Biochemist: The target is a PDZ domain-containing protein from Dorylaimia, possibly just one domain of it, and the binder is a nanobody.

Target: MSTTETVTVRMSRSDPSTIWGFRLHGGKEFSTPLVISKVTERSLSERAGLKEGDQVVSISGRSAASMFHKEAQEAIFACGDNVELVVQRY

Starting nanobody: QVQLQESGGGLVQAGGSLRLSCAASGSSISGYFAGWYRQAPGKQRELVAAISAAGYTAYANSVKGRFTISRDNAANTVYLQMNSLKPEDTAVYYCNVSDDMLTPDAIEYWGQGTQVTVSS

Here is the predicted structure of the unmutated complex.
């Protein structure tokens, strides 16, 4: 059986001008899971423990399983200055 | 292949209002995040306001309650309504569109900027 880890990553910023520092890949329209494809060095995302390859399971309590790529970007934007990502890490 | 042109800047007294427009051509911007940035002399360019394709908005703390970003996708245009202007709002204002606001290496397009000067 494959081994997976569920990780909850919580990030906060004081102002929307601070980028979170990760990139999403995939989504429903591509028939692939939403995955963190890049984490910017020294970003809030790296400091919060987000890692490349993490599969996004939820965005601030919303299931990401059937999100289109843009839908996921919108969901993160809508969270404002406090974002919670639940990811699966292999 | 998106070209952005700002308009509506100028000189205004403190407490006054201006409305900036950012007209896009070449391609539709309806699927992009759009934003207004500003750069004052001796300072780095900073985000003022942003709006998602779905219409969610975000504002820098220094402008909350005074500025409103909006978009009209049928007109391919983004707006910034600036009320209760202060001398510290004096800057060149730039329109931006991007495909991603999560990372600094997103694909993005910039306008040439419009000067806003607020006199005391």
């Amino acid at each position: 059986m494959s081994t997976t880890e569920t990780v909850t990553v919580r990030m906060s910023r004081s102002d929307p001008s601070t980028i979170w520092g990760f990139r999403l890949h995939g989504g429903k329209e591509f028939s692939t899971p939403l995955v963190i494809s890049k984490v910017t060095e020294r970003s809030l995302s790296e400091r919060a423990g987000l890692k490349e390859g993490d599969q996004v399971v939820s965005i601030s309590g919303r299931s990401a399983a059937s999100m289109f790529h843009k839908e996921a970007q919108e969901a993160i934007f809508a969270c404002g200055d406090n974002v919670e990502l639940v990811v699966q890490r292999y | 292949q998106v070209q952005l042109q700002e308009s509506g800047g100028g000189l205004v007294q403190a407490g006054g209002s201006l409305r900036l427009s950012c007209a896009a051509s070449g391609s539709s911007i309806s699927g992009y995040f759009a934003g207004w940035y500003r750069q004052a002399p001796g300072k780095q360019r900073e985000l003022v306001a942003a709006i998602s394709a779905a219409g969610y908005t975000a504002y820098a703390n220094s402008v909350k309650g005074r500025f409103t970003i909006s978009r009209d996708n049928a007109a391919n245009t983004v707006y910034l309504q600036m009320n209760s202007l202060k001398p510290e709002d004096t800057a060149v204002y730039y329109c931006n569109v991007s495909d991603d606001m999560l990372t600094p290496d997103a694909i993005e397009y910039w306008g040439q900027g419009t000067q806003v000067t607020v006199s005391s």

Where is the site?

Structural biologist: It spans the target's strand residues Phe22, Arg23 and Lys38, neighbouring loops, and a helical stretch from Lys70 to Ala78. Numbering is sequential along each chain, without an antibody scheme. All structures and binding effects here come from computation, not experiment.

Biochemist: The first trial puts glycine in place of both Asp99 and Leu102 in the nanobody's CDR3. Asp99's backbone hydrogen-bonds to the target's Gln73; Leu102 pairs backbones with its Gly21 and Phe22 and rests against Phe22, Leu24 and Ile76. Say whether this raises predicted binding.

Structural biologist: It doesn't; it lowers it sharply, leaving no reliable pose. Glycines probably loosen the loop and leave that hydrophobic patch uncovered.

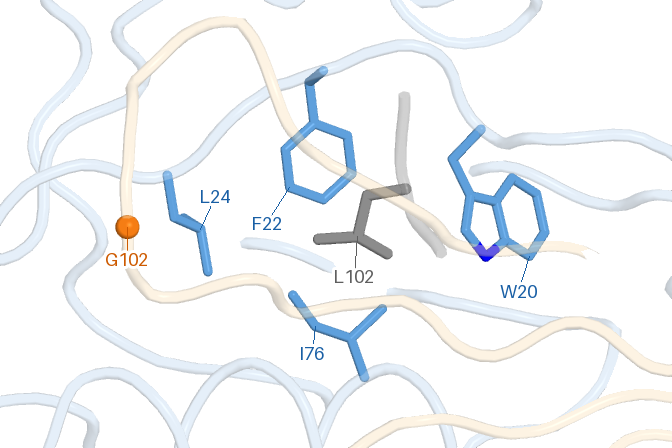
Glycine in place of Leu102 near the target's Phe22, Leu24 and Ile76, with old side chains gray, new orange and target residues blue. Dashes in these pictures mark polar contacts in a single prediction; a bond that most other predictions lack is treated as absent in the text.

Biochemist: Take leucine in place of both Asp100 and Asp105 in CDR3. Asp100 grazes the target's Arg23 and Gln73; Asp105 forms salt bridges with Arg23 and Lys38. Would you expect a looser hold?

Structural biologist: Yes, much looser in the prediction, with no dependable pose. Leucines cannot pair with those positive charges, which may be why.

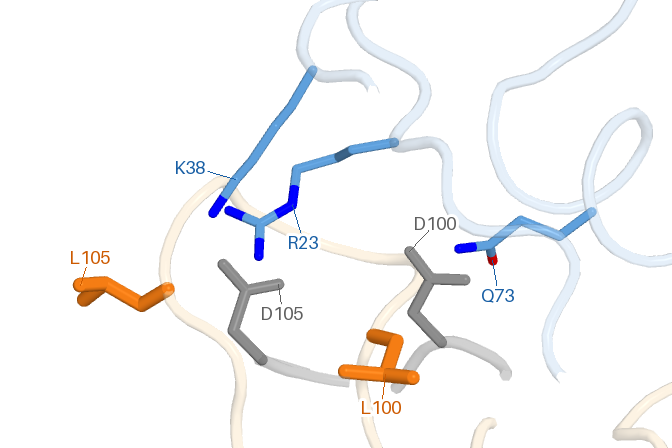
Leucines in place of Asp100 and Asp105, with the target's Arg23, Lys38 and Gln73.

Biochemist: Consider arginine in place of Leu102, on the hydrophobic patch, and proline in place of Ala106, which brushes the target's Arg23. A stronger or weaker candidate?

Structural biologist: Stronger, by prediction, so this becomes the incumbent, the design to build on and beat. Arg102 keeps leucine's contacts and adds a hydrogen bond to the backbone of the target's Phe22. Pro106 still only brushes Arg23 but may stiffen the loop. Either could be responsible.

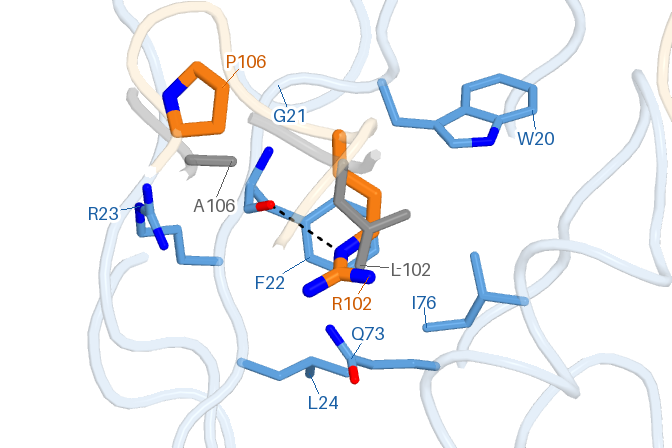
Arginine in place of Leu102 and proline in place of Ala106, with the target's Phe22, Arg23 and Ile76.

Biochemist: Now valine in place of Asp100, currently salt-bridged to the target's Arg23, and lysine in place of Arg102, on the patch. Does predicted binding rise?

Structural biologist: No, it falls steeply. The pose shifts: Val100 meets the target's His69 and Gln73, while Lys102 finds no lasting partner. Losing the salt bridge may unseat CDR3, though this trial cannot separate the substitutions.

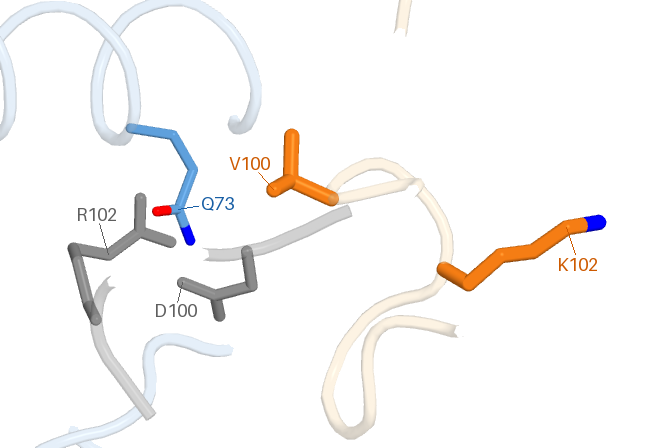
Lysine in place of Arg102 and valine in place of Asp100, with the target's Gln73.

Biochemist: Would you expect phenylalanine in place of CDR2's Tyr59, which skims the target's Pro16, plus tryptophan in place of the salt-bridging Asp100, to loosen the hold?

Structural biologist: Yes, the modelled hold loosens greatly, and no convincing pose emerges. Tyr59 loses only a hydroxyl, so I suspect the bulky, uncharged tryptophan more.

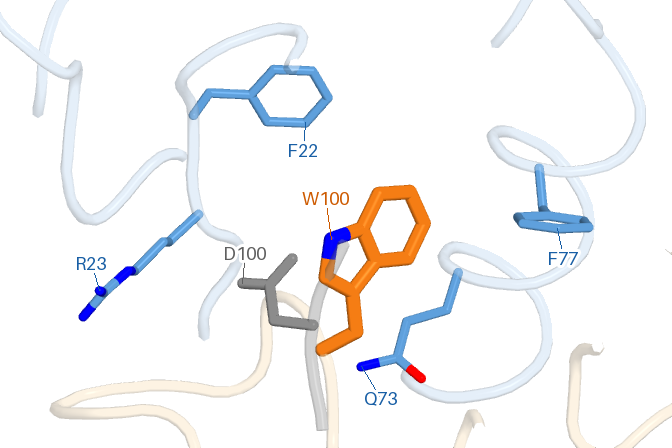
Tryptophan in place of Asp100, with the target's Phe22, Arg23, Gln73 and Phe77.

Biochemist: What about glutamine in place of Asp100 and tryptophan in place of Asp105? Both contact the target's Arg23, the latter now through its backbone. Stronger or weaker?

Structural biologist: Far weaker, the prediction suggests, with placement uncertain. Removing two acids beside a basic strand is a plausible cause.

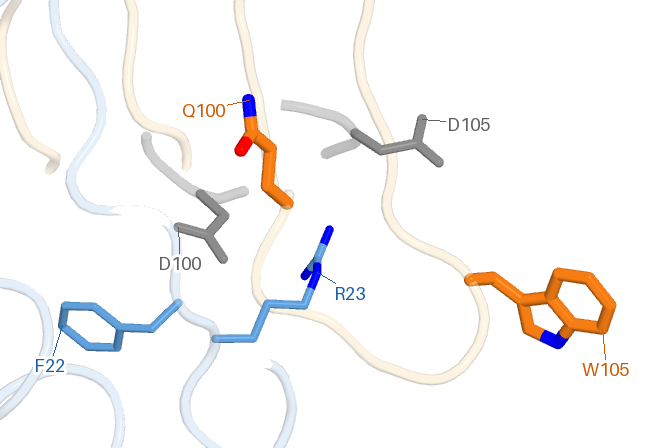
Glutamine in place of Asp100 and tryptophan in place of Asp105, with the target's Phe22 and Arg23.

Biochemist: In CDR2, take glycine in place of Ala50 and phenylalanine in place of Tyr56. Both lie against the target's Phe77, and Tyr56 also against Ala78. Say whether predicted binding rises.

Structural biologist: It doesn't; it drops heavily, without a trustworthy pose. Only a methyl and a hydroxyl go, so the fit around Phe77 may be exacting.

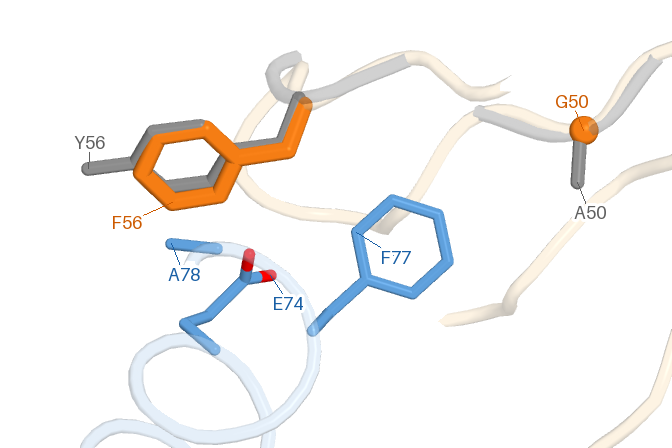
Phenylalanine in place of Tyr56 and glycine in place of Ala50, with the target's Glu74, Phe77 and Ala78.

Biochemist: Would you expect lysine in place of both Ala50, against the target's Phe77, and Tyr59, near Pro16, to loosen the hold?

Structural biologist: Yes, greatly, as modelled. The lysines keep those neighbours, but the pose shifts and CDR3 loses bonds to the target's Gly21, Arg23 and Gln73. A long, charged chain beside Phe77 may displace the nanobody.

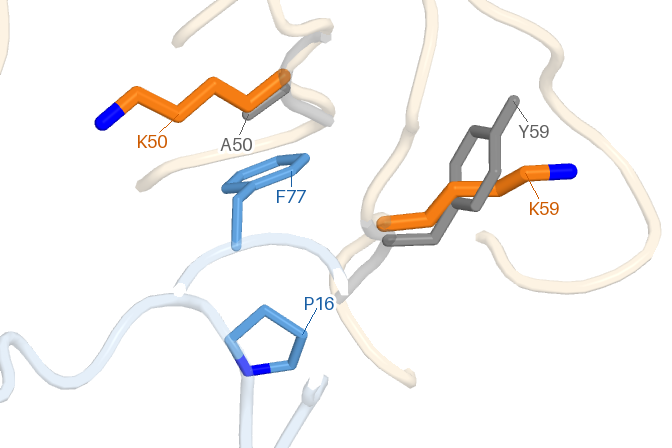
Lysines in place of Ala50 and Tyr59, with the target's Pro16 and Phe77.

Biochemist: And serine alone in place of Ala50, against that same ring: stronger or weaker?

Structural biologist: Much weaker, it seems, with no settled pose predicted. One added hydroxyl suffices, suggesting that this spot suits a small, nonpolar side chain.

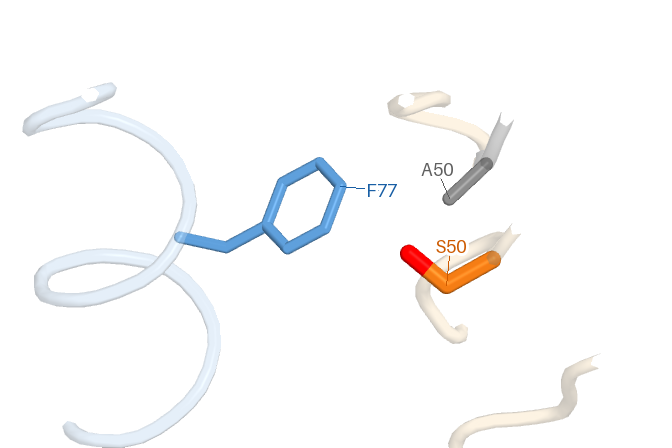
Serine in place of Ala50, with the target's Phe77.

Biochemist: Does leucine in place of CDR3's Ile107, which has no persistent target contact, raise predicted binding?

Structural biologist: No, it lowers it greatly. Leu107 makes no lasting contact either, yet Asp100 loses its salt bridge and Arg102 leaves the target's Leu24. Direct contacts don't explain this; perhaps isoleucine supports the loop's shape.

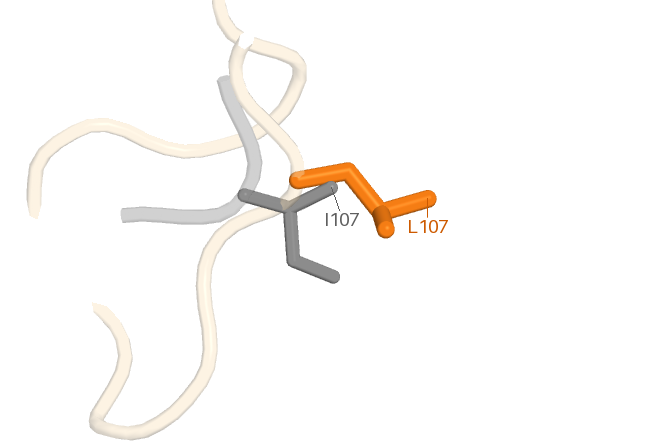
Leucine in place of Ile107, with no target residue close enough to draw.

Biochemist: Take aspartate in place of CDR2's Ser52, which hydrogen-bonds to the target's Glu74 and touches Phe77, and serine in place of Asp105, beside Arg23. Would you expect a looser hold?

Structural biologist: Yes, far looser, and the predicted pose is different. Asp52 lands by the target's Gly26 and Phe30, while Ser105 has no stable partner. Repulsion between Asp52 and Glu74 could contribute.

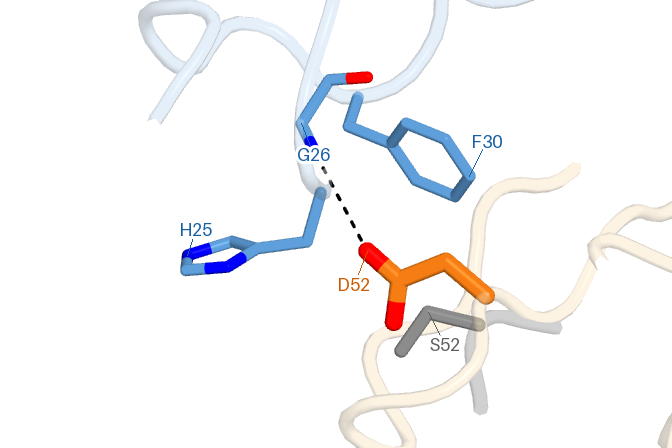
Aspartate in place of Ser52, with the target's His25, Gly26 and Phe30.

Biochemist: Now asparagine in place of CDR2's Ala53, whose backbone bonds to the target's Glu74, and tryptophan in place of CDR3's Met101, which grazes Ile19 and Phe77. Stronger or weaker?

Structural biologist: Weaker, by prediction. Asn53 keeps the bond and Trp101 settles against Phe77, but Asp100 loses its salt bridge and Arg102 its backbone pairing. The larger ring may pull CDR3 off the target's strand.

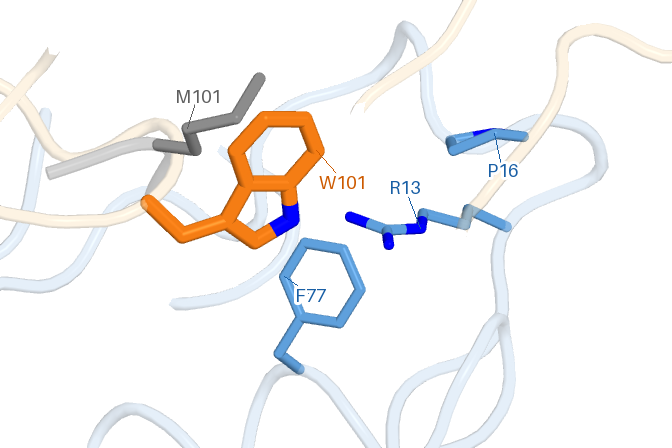
Tryptophan in place of Met101, with the target's Arg13, Pro16 and Phe77.

Biochemist: Say whether lysine alone in place of Arg102, which pairs with the target's Gly21 and Phe22 and covers the patch, raises predicted binding.

Structural biologist: It does, greatly, making this the incumbent. Lys102 keeps the backbone pairing, lies against the target's Trp20, Phe22 and Ile76, and hydrogen-bonds to Gln73. Its slimmer tip may fit better than arginine's. This also implicates Val100 in the earlier paired loss.

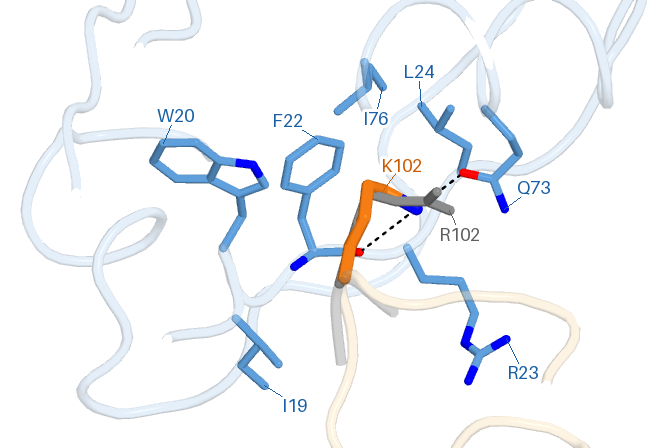
Lysine in place of Arg102, with the target's Trp20, Phe22, Gln73 and Ile76.

Biochemist: Would you expect glycine in place of Tyr56, covering the target's Phe77 and Ala78, and asparagine in place of Asp105, again salt-bridged to Arg23 and Lys38, to loosen the hold?

Structural biologist: Yes, severely in the model, which finds no reliable pose. An aromatic contact and a charge vanish together, and either could matter.

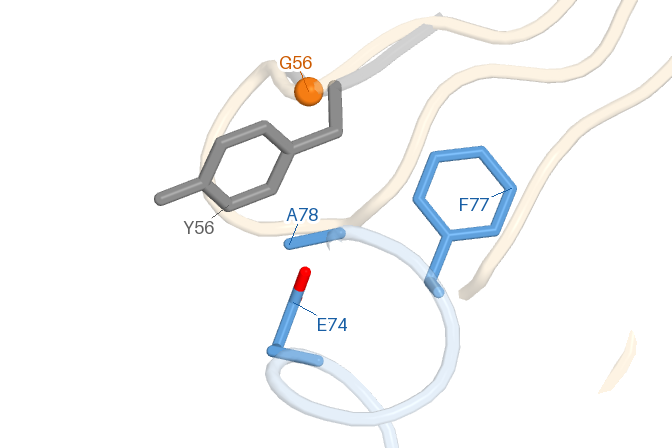
Glycine in place of Tyr56, with the target's Glu74, Phe77 and Ala78.

Biochemist: Consider asparagine in place of Ser52, bonded to the target's Glu74, and valine in place of CDR3's Thr103, resting against Arg23. Stronger or weaker?

Structural biologist: Much weaker, it seems, and the modelled placement is doubtful. Asparagine may crowd the target's helix, or threonine's hydroxyl may be missed.

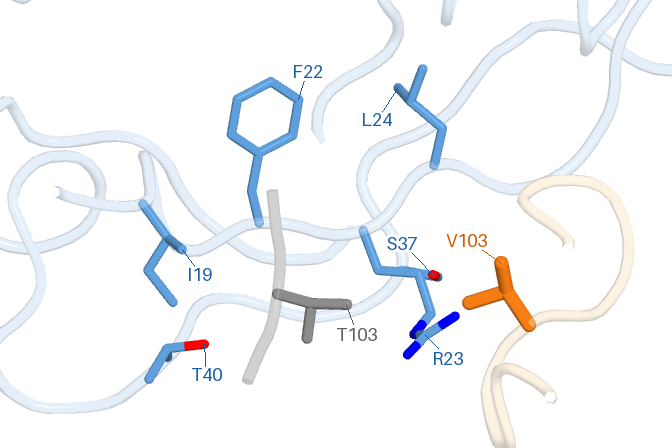
Valine in place of Thr103, with the target's Ile19, Phe22, Arg23 and Thr40.

Biochemist: Does glycine in place of Tyr56, on the target's helix, with asparagine in place of Thr103, against Arg23, raise predicted binding?

Structural biologist: No, it falls sharply. The pose shifts, Gly56 hardly reaches the target's Phe77, Asn103 has no lasting contact, and Asp105 loses both salt bridges. Both sides of the interface appear disturbed.

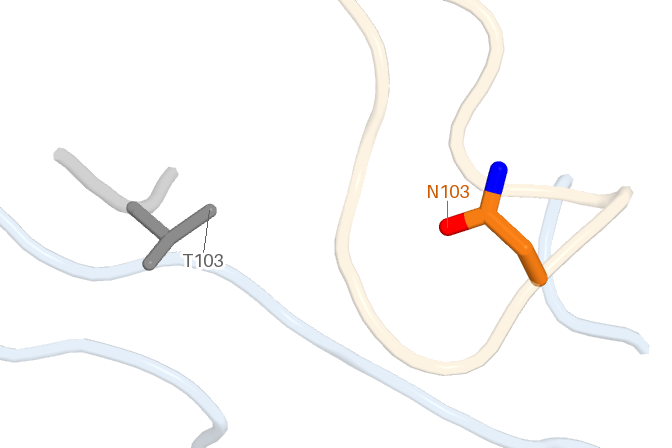
Asparagine in place of Thr103, with no target residue close enough to draw.

Biochemist: Would you expect glycine in place of both Tyr56, over the target's Phe77 and Ala78, and Tyr59, skimming Pro16, to loosen the hold?

Structural biologist: Yes, the predicted hold is far looser, with no credible pose. Every Gly56 variant fares badly, which suggests the ring matters, although that substitution never appears alone.

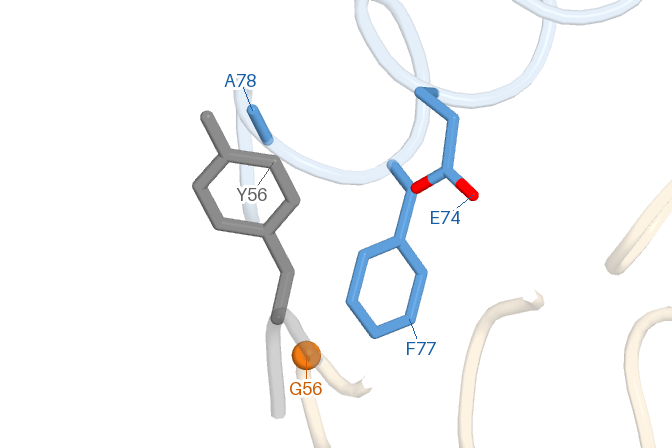
Glycine in place of Tyr56, beside the target's Glu74, Phe77 and Ala78.

Biochemist: Take phenylalanine in place of Lys102, which covers the patch and bonds to the target's Gln73, and glutamine in place of CDR3's Glu108, which lacks a lasting contact. Stronger or weaker?

Structural biologist: Stronger, by prediction, and it becomes the incumbent. Phe102 loses that hydrogen bond but keeps the backbone pairing and nestles among the target's Trp20, Phe22, Gln73, Ile76 and Phe77. An aromatic ring plausibly fills this pocket better. Gln108 stays clear of the target, though its lost charge could contribute.

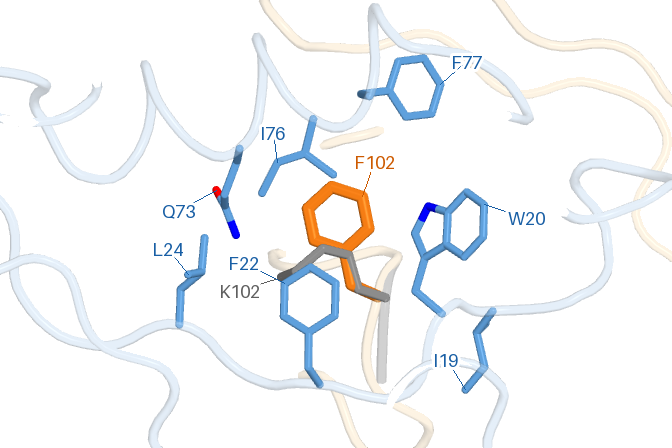
Phenylalanine in place of Lys102, with the target's Trp20, Phe22, Ile76 and Phe77.

Biochemist: Say whether tyrosine in place of CDR2's Thr57, grazing the target's Phe77, with alanine in place of Thr103, against Arg23, raises predicted binding.

Structural biologist: It doesn't; predicted binding is about flat, so the incumbent stays. Tyr57 remains peripheral, while Ala103 still touches Arg23 and pairs backbones with the target's Phe22. Threonine's hydroxyl seems dispensable here.

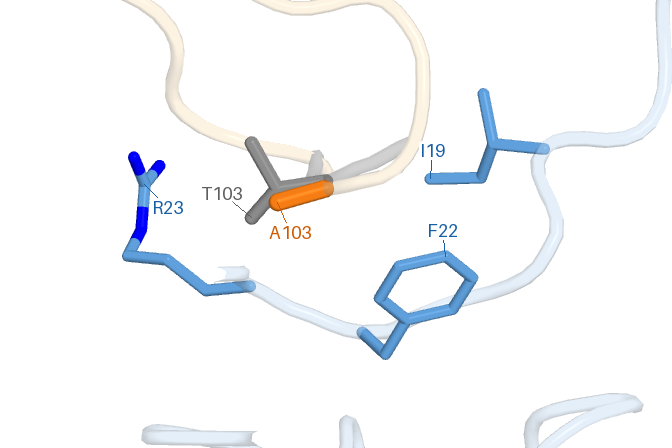
Alanine in place of Thr103, with the target's Ile19, Phe22 and Arg23.

Biochemist: Which design is best overall?

Structural biologist: The one carrying Phe102, Pro106 and Gln108. It has a confidently modelled interface and is predicted to bind far better than the start.

Final nanobody: QVQLQESGGGLVQAGGSLRLSCAASGSSISGYFAGWYRQAPGKQRELVAAISAAGYTAYANSVKGRFTISRDNAANTVYLQMNSLKPEDTAVYYCNVSDDMFTPDPIQYWGQGTQVTVSS

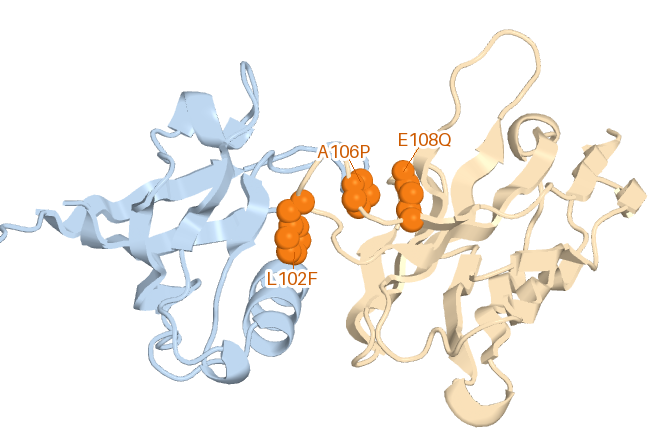
The final complex, target pale blue and nanobody pale orange, with changed side chains as orange spheres.

Biochemist: So what does this target want?

Structural biologist: The predictions favor a CDR3 that pairs its backbone with the target's Gly21 and Phe22 and fills the adjacent hydrophobic pocket from position 102. Phenylalanine features in the best design, though long, charged chains also serve. They favor keeping the nanobody's Asp100 and Asp105 near the target's basic Arg23 and Lys38. Around the target's Phe77, they favor small, nonpolar Ala50 and aromatic Tyr56, with Ser52 bonding to Glu74.

They disfavor serine at the nanobody's position 50 and leucine at 107, each costly alone. With less certainty, because these substitutions come in pairs, they argue against removing either aspartate, enlarging Ser52 or Met101, and putting glycine at 56 or 102.